Student: A phenylalanine on one of the target's helices sits amid a cluster of binder side chains. The target is a nucleotidyltransferase from Ignavibacteriota, or possibly one domain of it, and the binder is a nanobody, numbered sequentially along its chain.

Target: MAEIPDNVKNIIEKLISKLEINQIRIDKAILFGSYAEGKYDEWSDIDLALVSKDFSGSRFYDNLKVLDAALDIDSGISPMTYLPDDFTPDNLFVRDILRKGIQIR

Starting binder: QVQLVESGGGLVQAGGSLRLSCTASGRTFSIDEMAWFRQAPGKEREFLATVVFLRDKTYYMDSVKGRFTISRDKGKNTVYLQMDSLKPEDTAVYYCTAALATFYNKDYWGQGTQVTVSS

In silico complex, binder last:
């Protein structure tokens, strides 16, 4: 069980709250990468998978929406956005997130 | 790995039109999405339009909606950006990018094509 810094958890919860205020309901939020593996430092990006049926399904368009929501929170968020139908173990990258990630929501 | 080549840029008068194209080549790959960005001097790179291959759906930023049209050639890894009613504010280097399902953290970018819109 990986230990997540309280500030990172707070950043993620603030982002989720802001997205939901903007009518993007987050079905799953999974922290992955260096924070999930305990290999982070003060310069590490927050690698965050976000799953929502309210996303458009465009990786570029949806990532822009998330980054816009994060402007007042933290510039170190590296989002990955998915529709629920695209977030399945059939995708090897998603499988790795599900295996190594820490589910926040 | 994957190379993206943009073409079709140039100098055009305000109110004019240009059509950009972008072709992805290289090893066999599965492209999820291709998009156009632009970068004006001294400004951040700006998303413009995208086409999601699986759903054959397009999305546009409000600043270009109604003036720019993204399309793709099915069966080829080629996308187009038809730019109509061009304004001097559209002057920028235009970049094509592609997102692959297999390479999550790696977006591929072209070298860009210059578009200059004179008043």

How do they meet?

Tutor: Every structure and conclusion about binding here comes from computation, not measurement. That residue, target Phe60, is surrounded by the binder's Glu33, Ala35, Phe37, Phe47, Thr97, Ala99 and Asp107. Binder Asp32 and Arg55 form salt bridges with target Arg59 and Asp86, respectively.

Student: Would p.Tyr59Asn in CDR2, with p.Ala99Arg and p.Leu100Ile in CDR3, likely compromise the binder's hold?

Tutor: Yes, the predicted hold weakens, so the start remains the parent, our best design so far. Binder Tyr59 lies against target Ser56, Ser58 and Tyr61, Ala99 against Arg59 and Phe60, and Leu100 makes a backbone hydrogen bond to Arg59. The variant has no reliable pose. Arginine may crowd alanine's space, but no change is isolated.

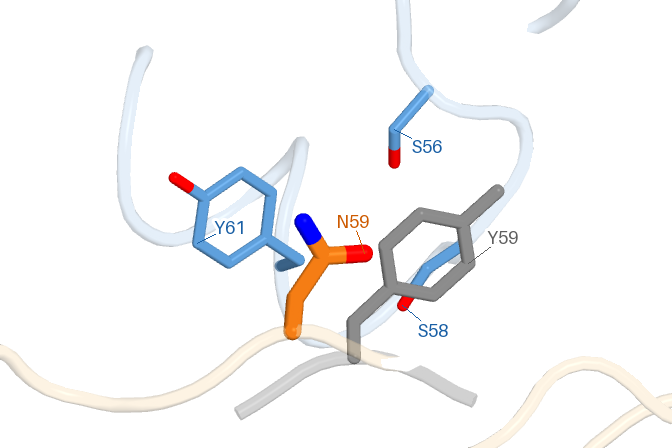
The p.Tyr59Asn change by target Ser56, Ser58 and Tyr61, with the old side chain gray, the new orange and target residues blue. Throughout, dashed lines are the polar contacts of just the one model drawn; the discussion ignores those that don't recur across predictions.

Student: Does p.Glu33Tyr in CDR1, with p.Arg55Ile in CDR2, impair binding?

Tutor: Yes, predicted binding is severely impaired, with no dependable pose. Binder Glu33 hydrogen-bonds to target Ser58 and the Arg59 backbone. Tyrosine cannot mimic its carboxylate, and isoleucine cannot form Arg55's salt bridge.

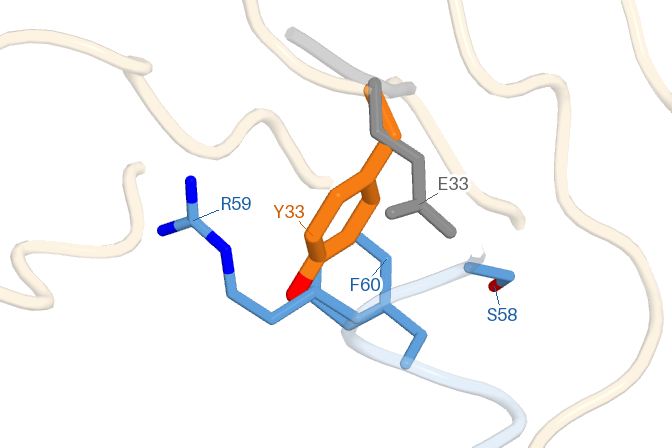
The p.Glu33Tyr variant laid onto the parent's pose, by target Ser58, Arg59 and Phe60.

Student: Assuming p.Asp107Thr in CDR3 were built, would it beat the parent?

Tutor: Probably not; they are predicted to be even, and the parent stays. Both side chains rest against target Phe60, so the charge seems dispensable.

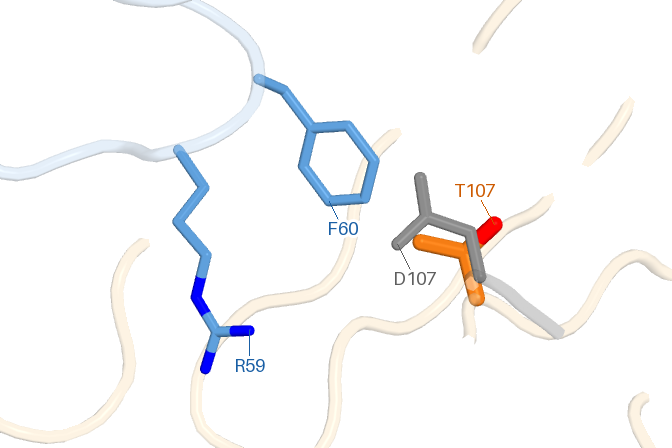
The p.Asp107Thr change near target Arg59 and Phe60.

Student: Would p.Tyr59Leu likely loosen the hold?

Tutor: Unlikely; the predicted hold tightens, making this the parent. Leucine gives up tyrosine's contact with target Ser58 and its hydrogen bond to the Ser56 backbone, but keeps Tyr61. Binder Lys57 now bonds to that backbone, and binder Met61 reaches target Tyr61. A smaller hydrophobic residue may let its neighbours settle in.

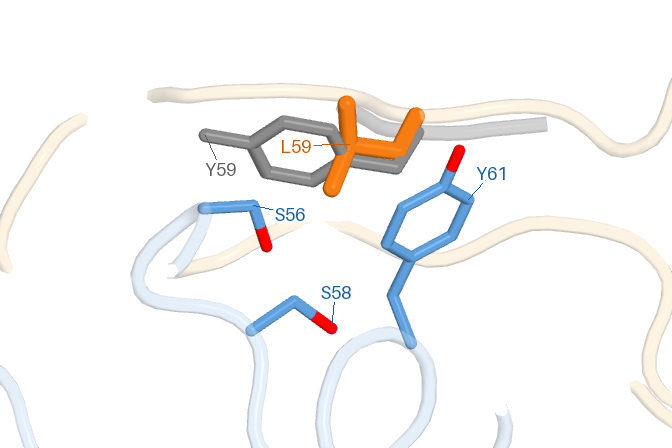
The p.Tyr59Leu change by target Ser56, Ser58 and Tyr61.

Student: Does p.Leu59Tyr, with p.Phe103Pro in CDR3, impair binding?

Tutor: Yes, binding is predicted to suffer. Tyrosine regains its old contacts, while those just gained by binder Lys57 and Met61 vanish. Binder Phe103 grazes target Arg59, whereas proline has no lasting contact, and binder Tyr104 loses a hydrogen bond to Asn63. The reversal fits the previous step, though proline may contribute.

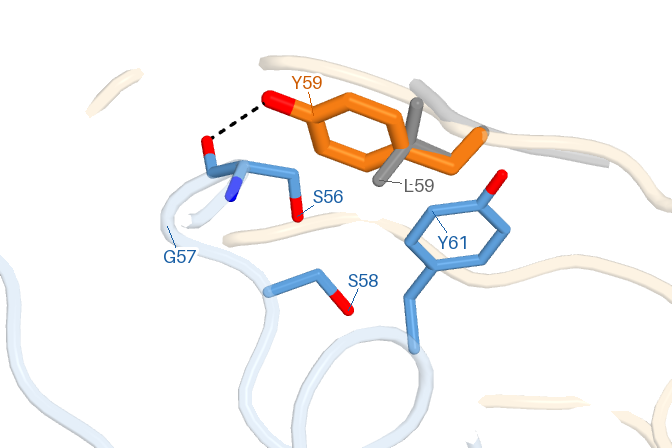
The p.Leu59Tyr change by target Ser56, Gly57, Ser58 and Tyr61.

Student: Would a p.Arg55Met variant outdo the parent?

Tutor: Probably not; the prediction is a tie, so arginine stays. Methionine trades the salt bridge to target Asp86 for packing on Gly57, and binder Tyr104 gains a backbone hydrogen bond to Arg59. The bridge appears replaceable.

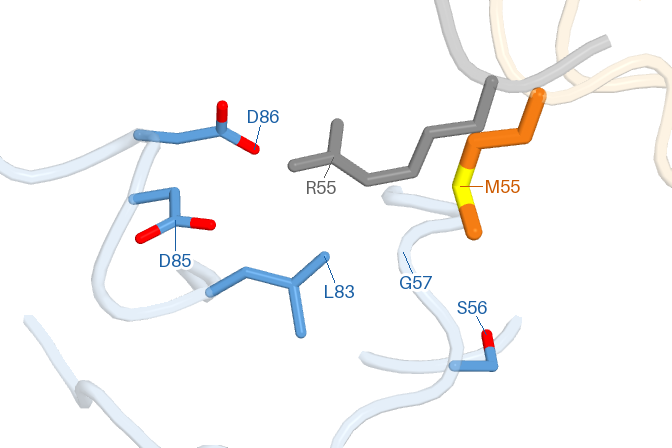
The p.Arg55Met change near target Gly57, Leu83 and Asp86.

Student: Would p.Thr97Arg and p.Asp107Thr, both in CDR3, compromise the hold?

Tutor: Unlikely; the computed hold tightens, and both are carried forward. Binder Arg97 touches target Phe60 as threonine does, and Thr107 meets that ring where this parent's aspartate has no steady contact. Binder Tyr104 gains a backbone bond to target Arg59. Arginine's long, cationic side chain can suit an aromatic ring, and Thr107 alone is neutral earlier, but Arg97 is never isolated.

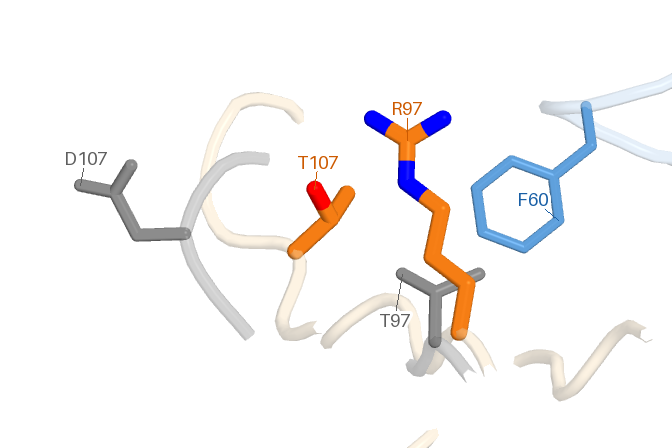
The p.Thr97Arg and p.Asp107Thr changes around target Phe60.

Student: Does p.Glu33Trp impair binding?

Tutor: Yes, drastically in the prediction, leaving no trustworthy pose. Glutamate packs against target Ser58 and Phe60 while bonding to Ser58 and the Arg59 backbone. This single change suggests that a bulky ring cannot replace a carboxylate in that snug, polar spot.

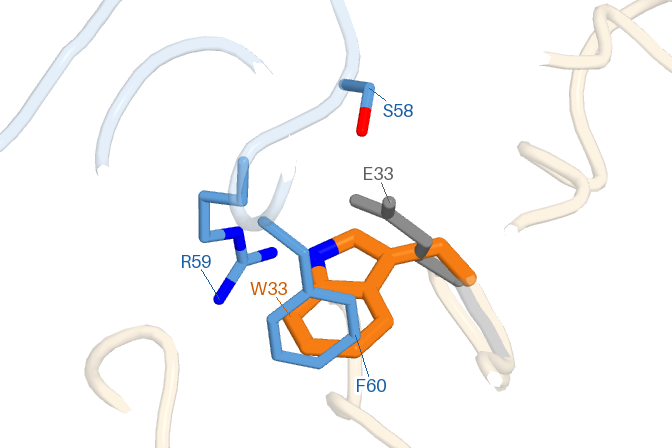
The p.Glu33Trp variant laid onto the parent's pose, by target Ser58, Arg59 and Phe60.

Student: If built, would p.Arg97Glu with p.Tyr104Ser, in CDR3, beat the parent?

Tutor: Probably not; it is predicted to fall short. Binder Glu97 still touches target Phe60. Binder Tyr104 spans target Arg59, Met80, Thr81, Tyr82 and Phe93, hydrogen-bonding to Arg59 and Thr81, but serine retains only Phe93. Despite a new bond from binder Asn105 to target Ser78, losing the ring plausibly costs, as may the charge reversal.

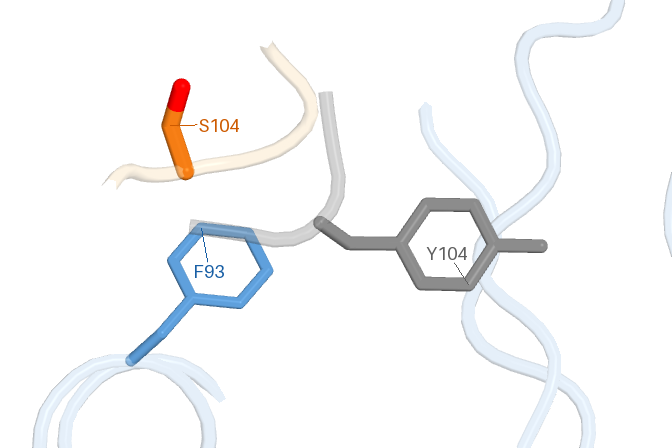
The p.Tyr104Ser change by target Phe93, with the old binder laid onto the new pose.

Student: Would p.Leu59Ser, p.Leu100Asn and p.Tyr104Ile together compromise the hold?

Tutor: Yes, the predicted loss is large. Binder Ile104 keeps most of tyrosine's packing but loses target Thr81, and Asn100 drops the backbone bond to Arg59. Binder Ser59 still touches target Tyr61, yet Lys57 loses its bond to Ser56, Met61 leaves Tyr61, and Phe37 leaves Phe60. The damage is too widespread to assign.

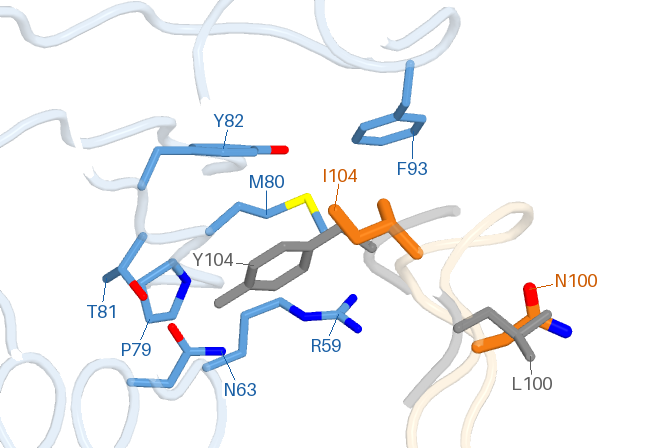
The p.Tyr104Ile and p.Leu100Asn changes near target Arg59, Met80, Thr81, Tyr82 and Phe93.

Student: Does p.Val52Tyr in CDR2 impair binding?

Tutor: Yes, predicted binding falls sharply. Valine packs against target Ser58; tyrosine keeps that and adds Gly57 and a hydrogen bond to Asp86. The contacts don't explain the drop, though the ring may be too bulky.

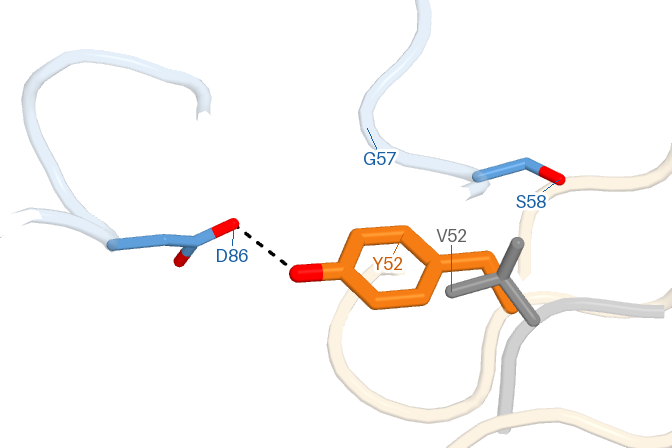
The p.Val52Tyr change by target Gly57, Ser58 and Asp86.

Student: Would a p.Phe103Glu variant surpass the parent?

Tutor: Probably not; they come out level in the prediction, and phenylalanine stays. Either residue only brushes target Arg59, so the new charge apparently finds no useful partner.

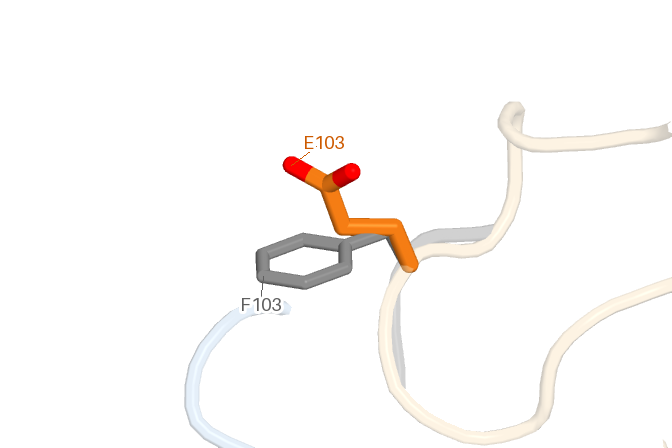
The p.Phe103Glu change, with no target residue close enough to draw.

Student: Would p.Leu100Tyr, p.Ala101Arg and p.Thr102Gln in CDR3 weaken the hold?

Tutor: Unlikely; the modelled hold tightens, and all three enter the parent. Binder position 100 keeps its backbone bond to target Arg59, and Phe103 gains one. The backbone bond to target Asn91 passes from Ala101 to Gln102, previously a glancing contact, while Arg101 only skims the surface. The benefit may lie in the loop's shape.

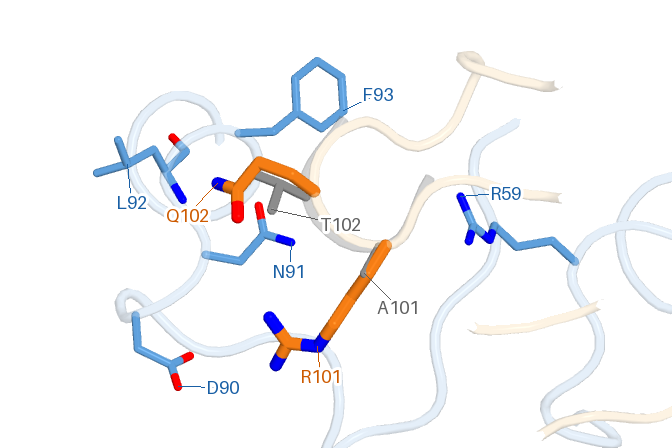
The p.Thr102Gln and p.Ala101Arg changes near target Arg59, Asn91 and Phe93.

Student: Do p.Tyr100Phe, p.Arg101Ile and p.Phe103Ile together impair binding?

Tutor: Yes, weaker binding is predicted. Binder positions 100 and 103 lose their backbone bonds to target Arg59, Gln102 loses its bond to Asn91, and Ile101 makes no steady contact. Isoleucine branches close to the backbone and might reshape the loop.

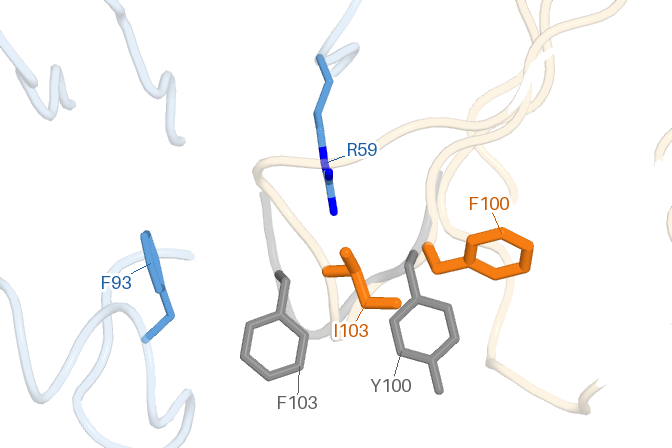
The p.Phe103Ile and p.Tyr100Phe changes near target Arg59 and Phe93.

Student: Assuming p.Leu59Phe, p.Arg97Gln and p.Arg101Lys were combined, would they beat the parent?

Tutor: Probably not; they are predicted to fall far short. Binder Gln97 still meets target Phe60, and Lys101 takes over the Asn91 bond from Gln102. Binder Phe59 spreads beyond target Tyr61 onto Ser56 and Ser58, and Lys57 loses its Ser56 bond. That echoes tyrosine here, though the other changes may share the blame.

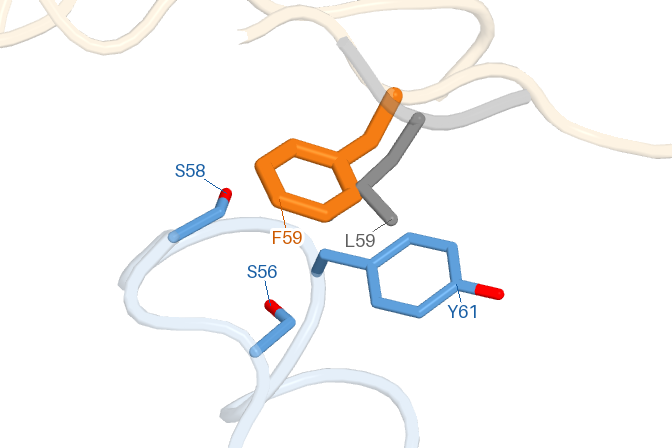
The p.Leu59Phe change by target Ser56, Ser58 and Tyr61.

Student: Would p.Thr50Tyr in CDR2, with p.Gln102Asn, compromise the hold?

Tutor: Yes, the predicted hold is far weaker, with no credible pose. Binder Thr50 lies just off target Ser58 and Phe60, where a ring may not fit. Shortening Gln102 might also disturb its backbone bond to target Asn91.

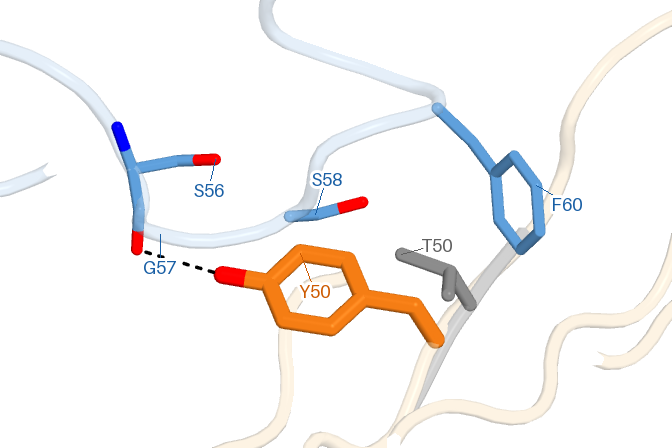
The p.Thr50Tyr change near target Ser56, Gly57, Ser58 and Phe60.

Student: Does p.Tyr100Leu impair binding?

Tutor: No, predicted binding is left intact, and the parent stays. The backbone bond to target Arg59 survives, although binder Gln102 loses its bond to Asn91. Neither the ring nor that Asn91 bond seems essential.

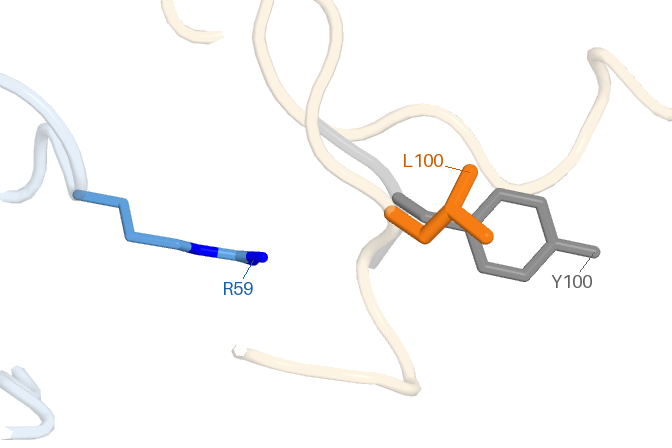
The p.Tyr100Leu change by target Arg59.

Student: Would p.Arg55His, with p.Asn105Val in CDR3, outperform the parent?

Tutor: Probably not; it is expected to bind less well. Histidine loses arginine's contacts with target Leu83 and Asp86 and, unlike methionine, finds no substitute. Valine rests on target Met80, which asparagine only grazes, but binder Phe103 loses its Arg59 bond and Tyr104 its packing on Thr81. Either change could be responsible.

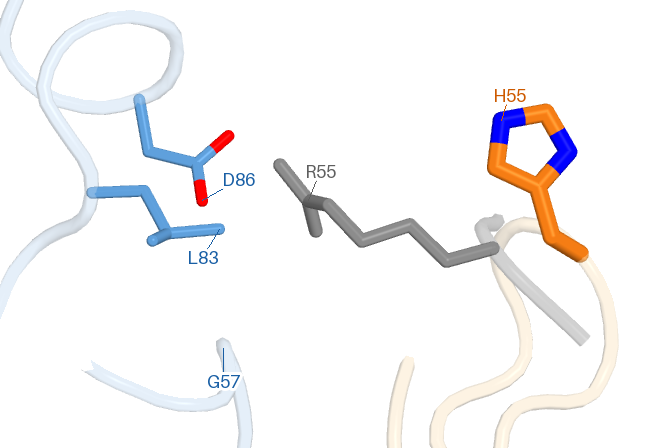
The p.Arg55His change near target Gly57, Leu83 and Asp86.

Student: Would p.Arg101Lys with p.Tyr104Phe compromise the hold?

Tutor: Yes, the predicted hold slackens. Binder position 101 stays peripheral. Tyr104 hydrogen-bonds to target Asn63 and Thr81, but phenylalanine loses these and the surrounding packing, merely brushing Arg59. The hydroxyl may anchor the ring, although lysine's effect isn't separated.

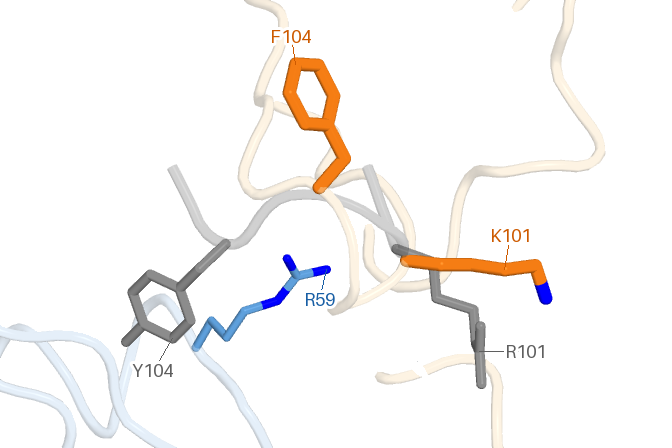
The p.Tyr104Phe and p.Arg101Lys changes near target Arg59, with the old binder laid onto the new pose.

Student: Which design is best overall?

Tutor: The one carrying p.Tyr59Leu, p.Thr97Arg, p.Leu100Tyr, p.Ala101Arg, p.Thr102Gln and p.Asp107Thr. It is predicted to bind far better than the start, with a confidently modelled interface.

Final binder: QVQLVESGGGLVQAGGSLRLSCTASGRTFSIDEMAWFRQAPGKEREFLATVVFLRDKTLYMDSVKGRFTISRDKGKNTVYLQMDSLKPEDTAVYYCRAAYRQFYNKTYWGQGTQVTVSS

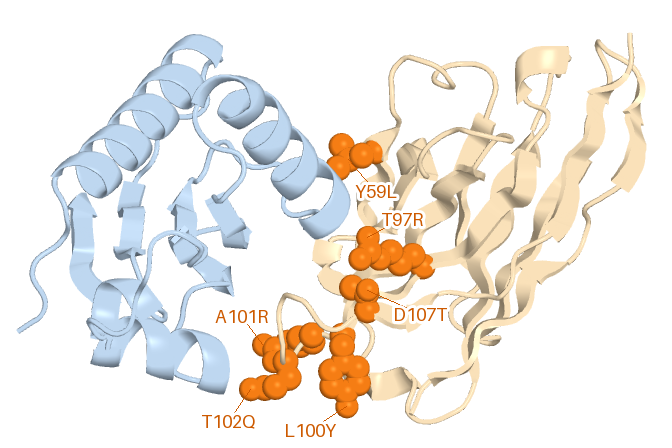
The final complex, with the target pale blue, the binder pale orange and side chains differing from the start as orange spheres.

Student: What does this target want from a binder?

Tutor: The predictions favor enclosing target Phe60 with binder Ala35, Phe37, Phe47 and Ala99, plus the Arg97 and Thr107 pair. They favor a carboxylate at binder 33 for target Ser58 and the Arg59 backbone, and a medium-sized hydrophobic residue, leucine, at binder 59 against target Tyr61.

In CDR3 they favor backbone bonds to target Arg59, and tyrosine at 104, packing across Met80, Thr81, Tyr82 and Phe93 while bonding to Asn63 and Thr81. There is some freedom elsewhere in the binder: arginine or methionine at 55, leucine or tyrosine at 100, and phenylalanine or glutamate at 103.

They disfavor aromatic rings at binder 33, 52 and 59, and possibly 50. Around target Ser58, compact side chains fare better than large ones, even when the larger residue makes extra contacts.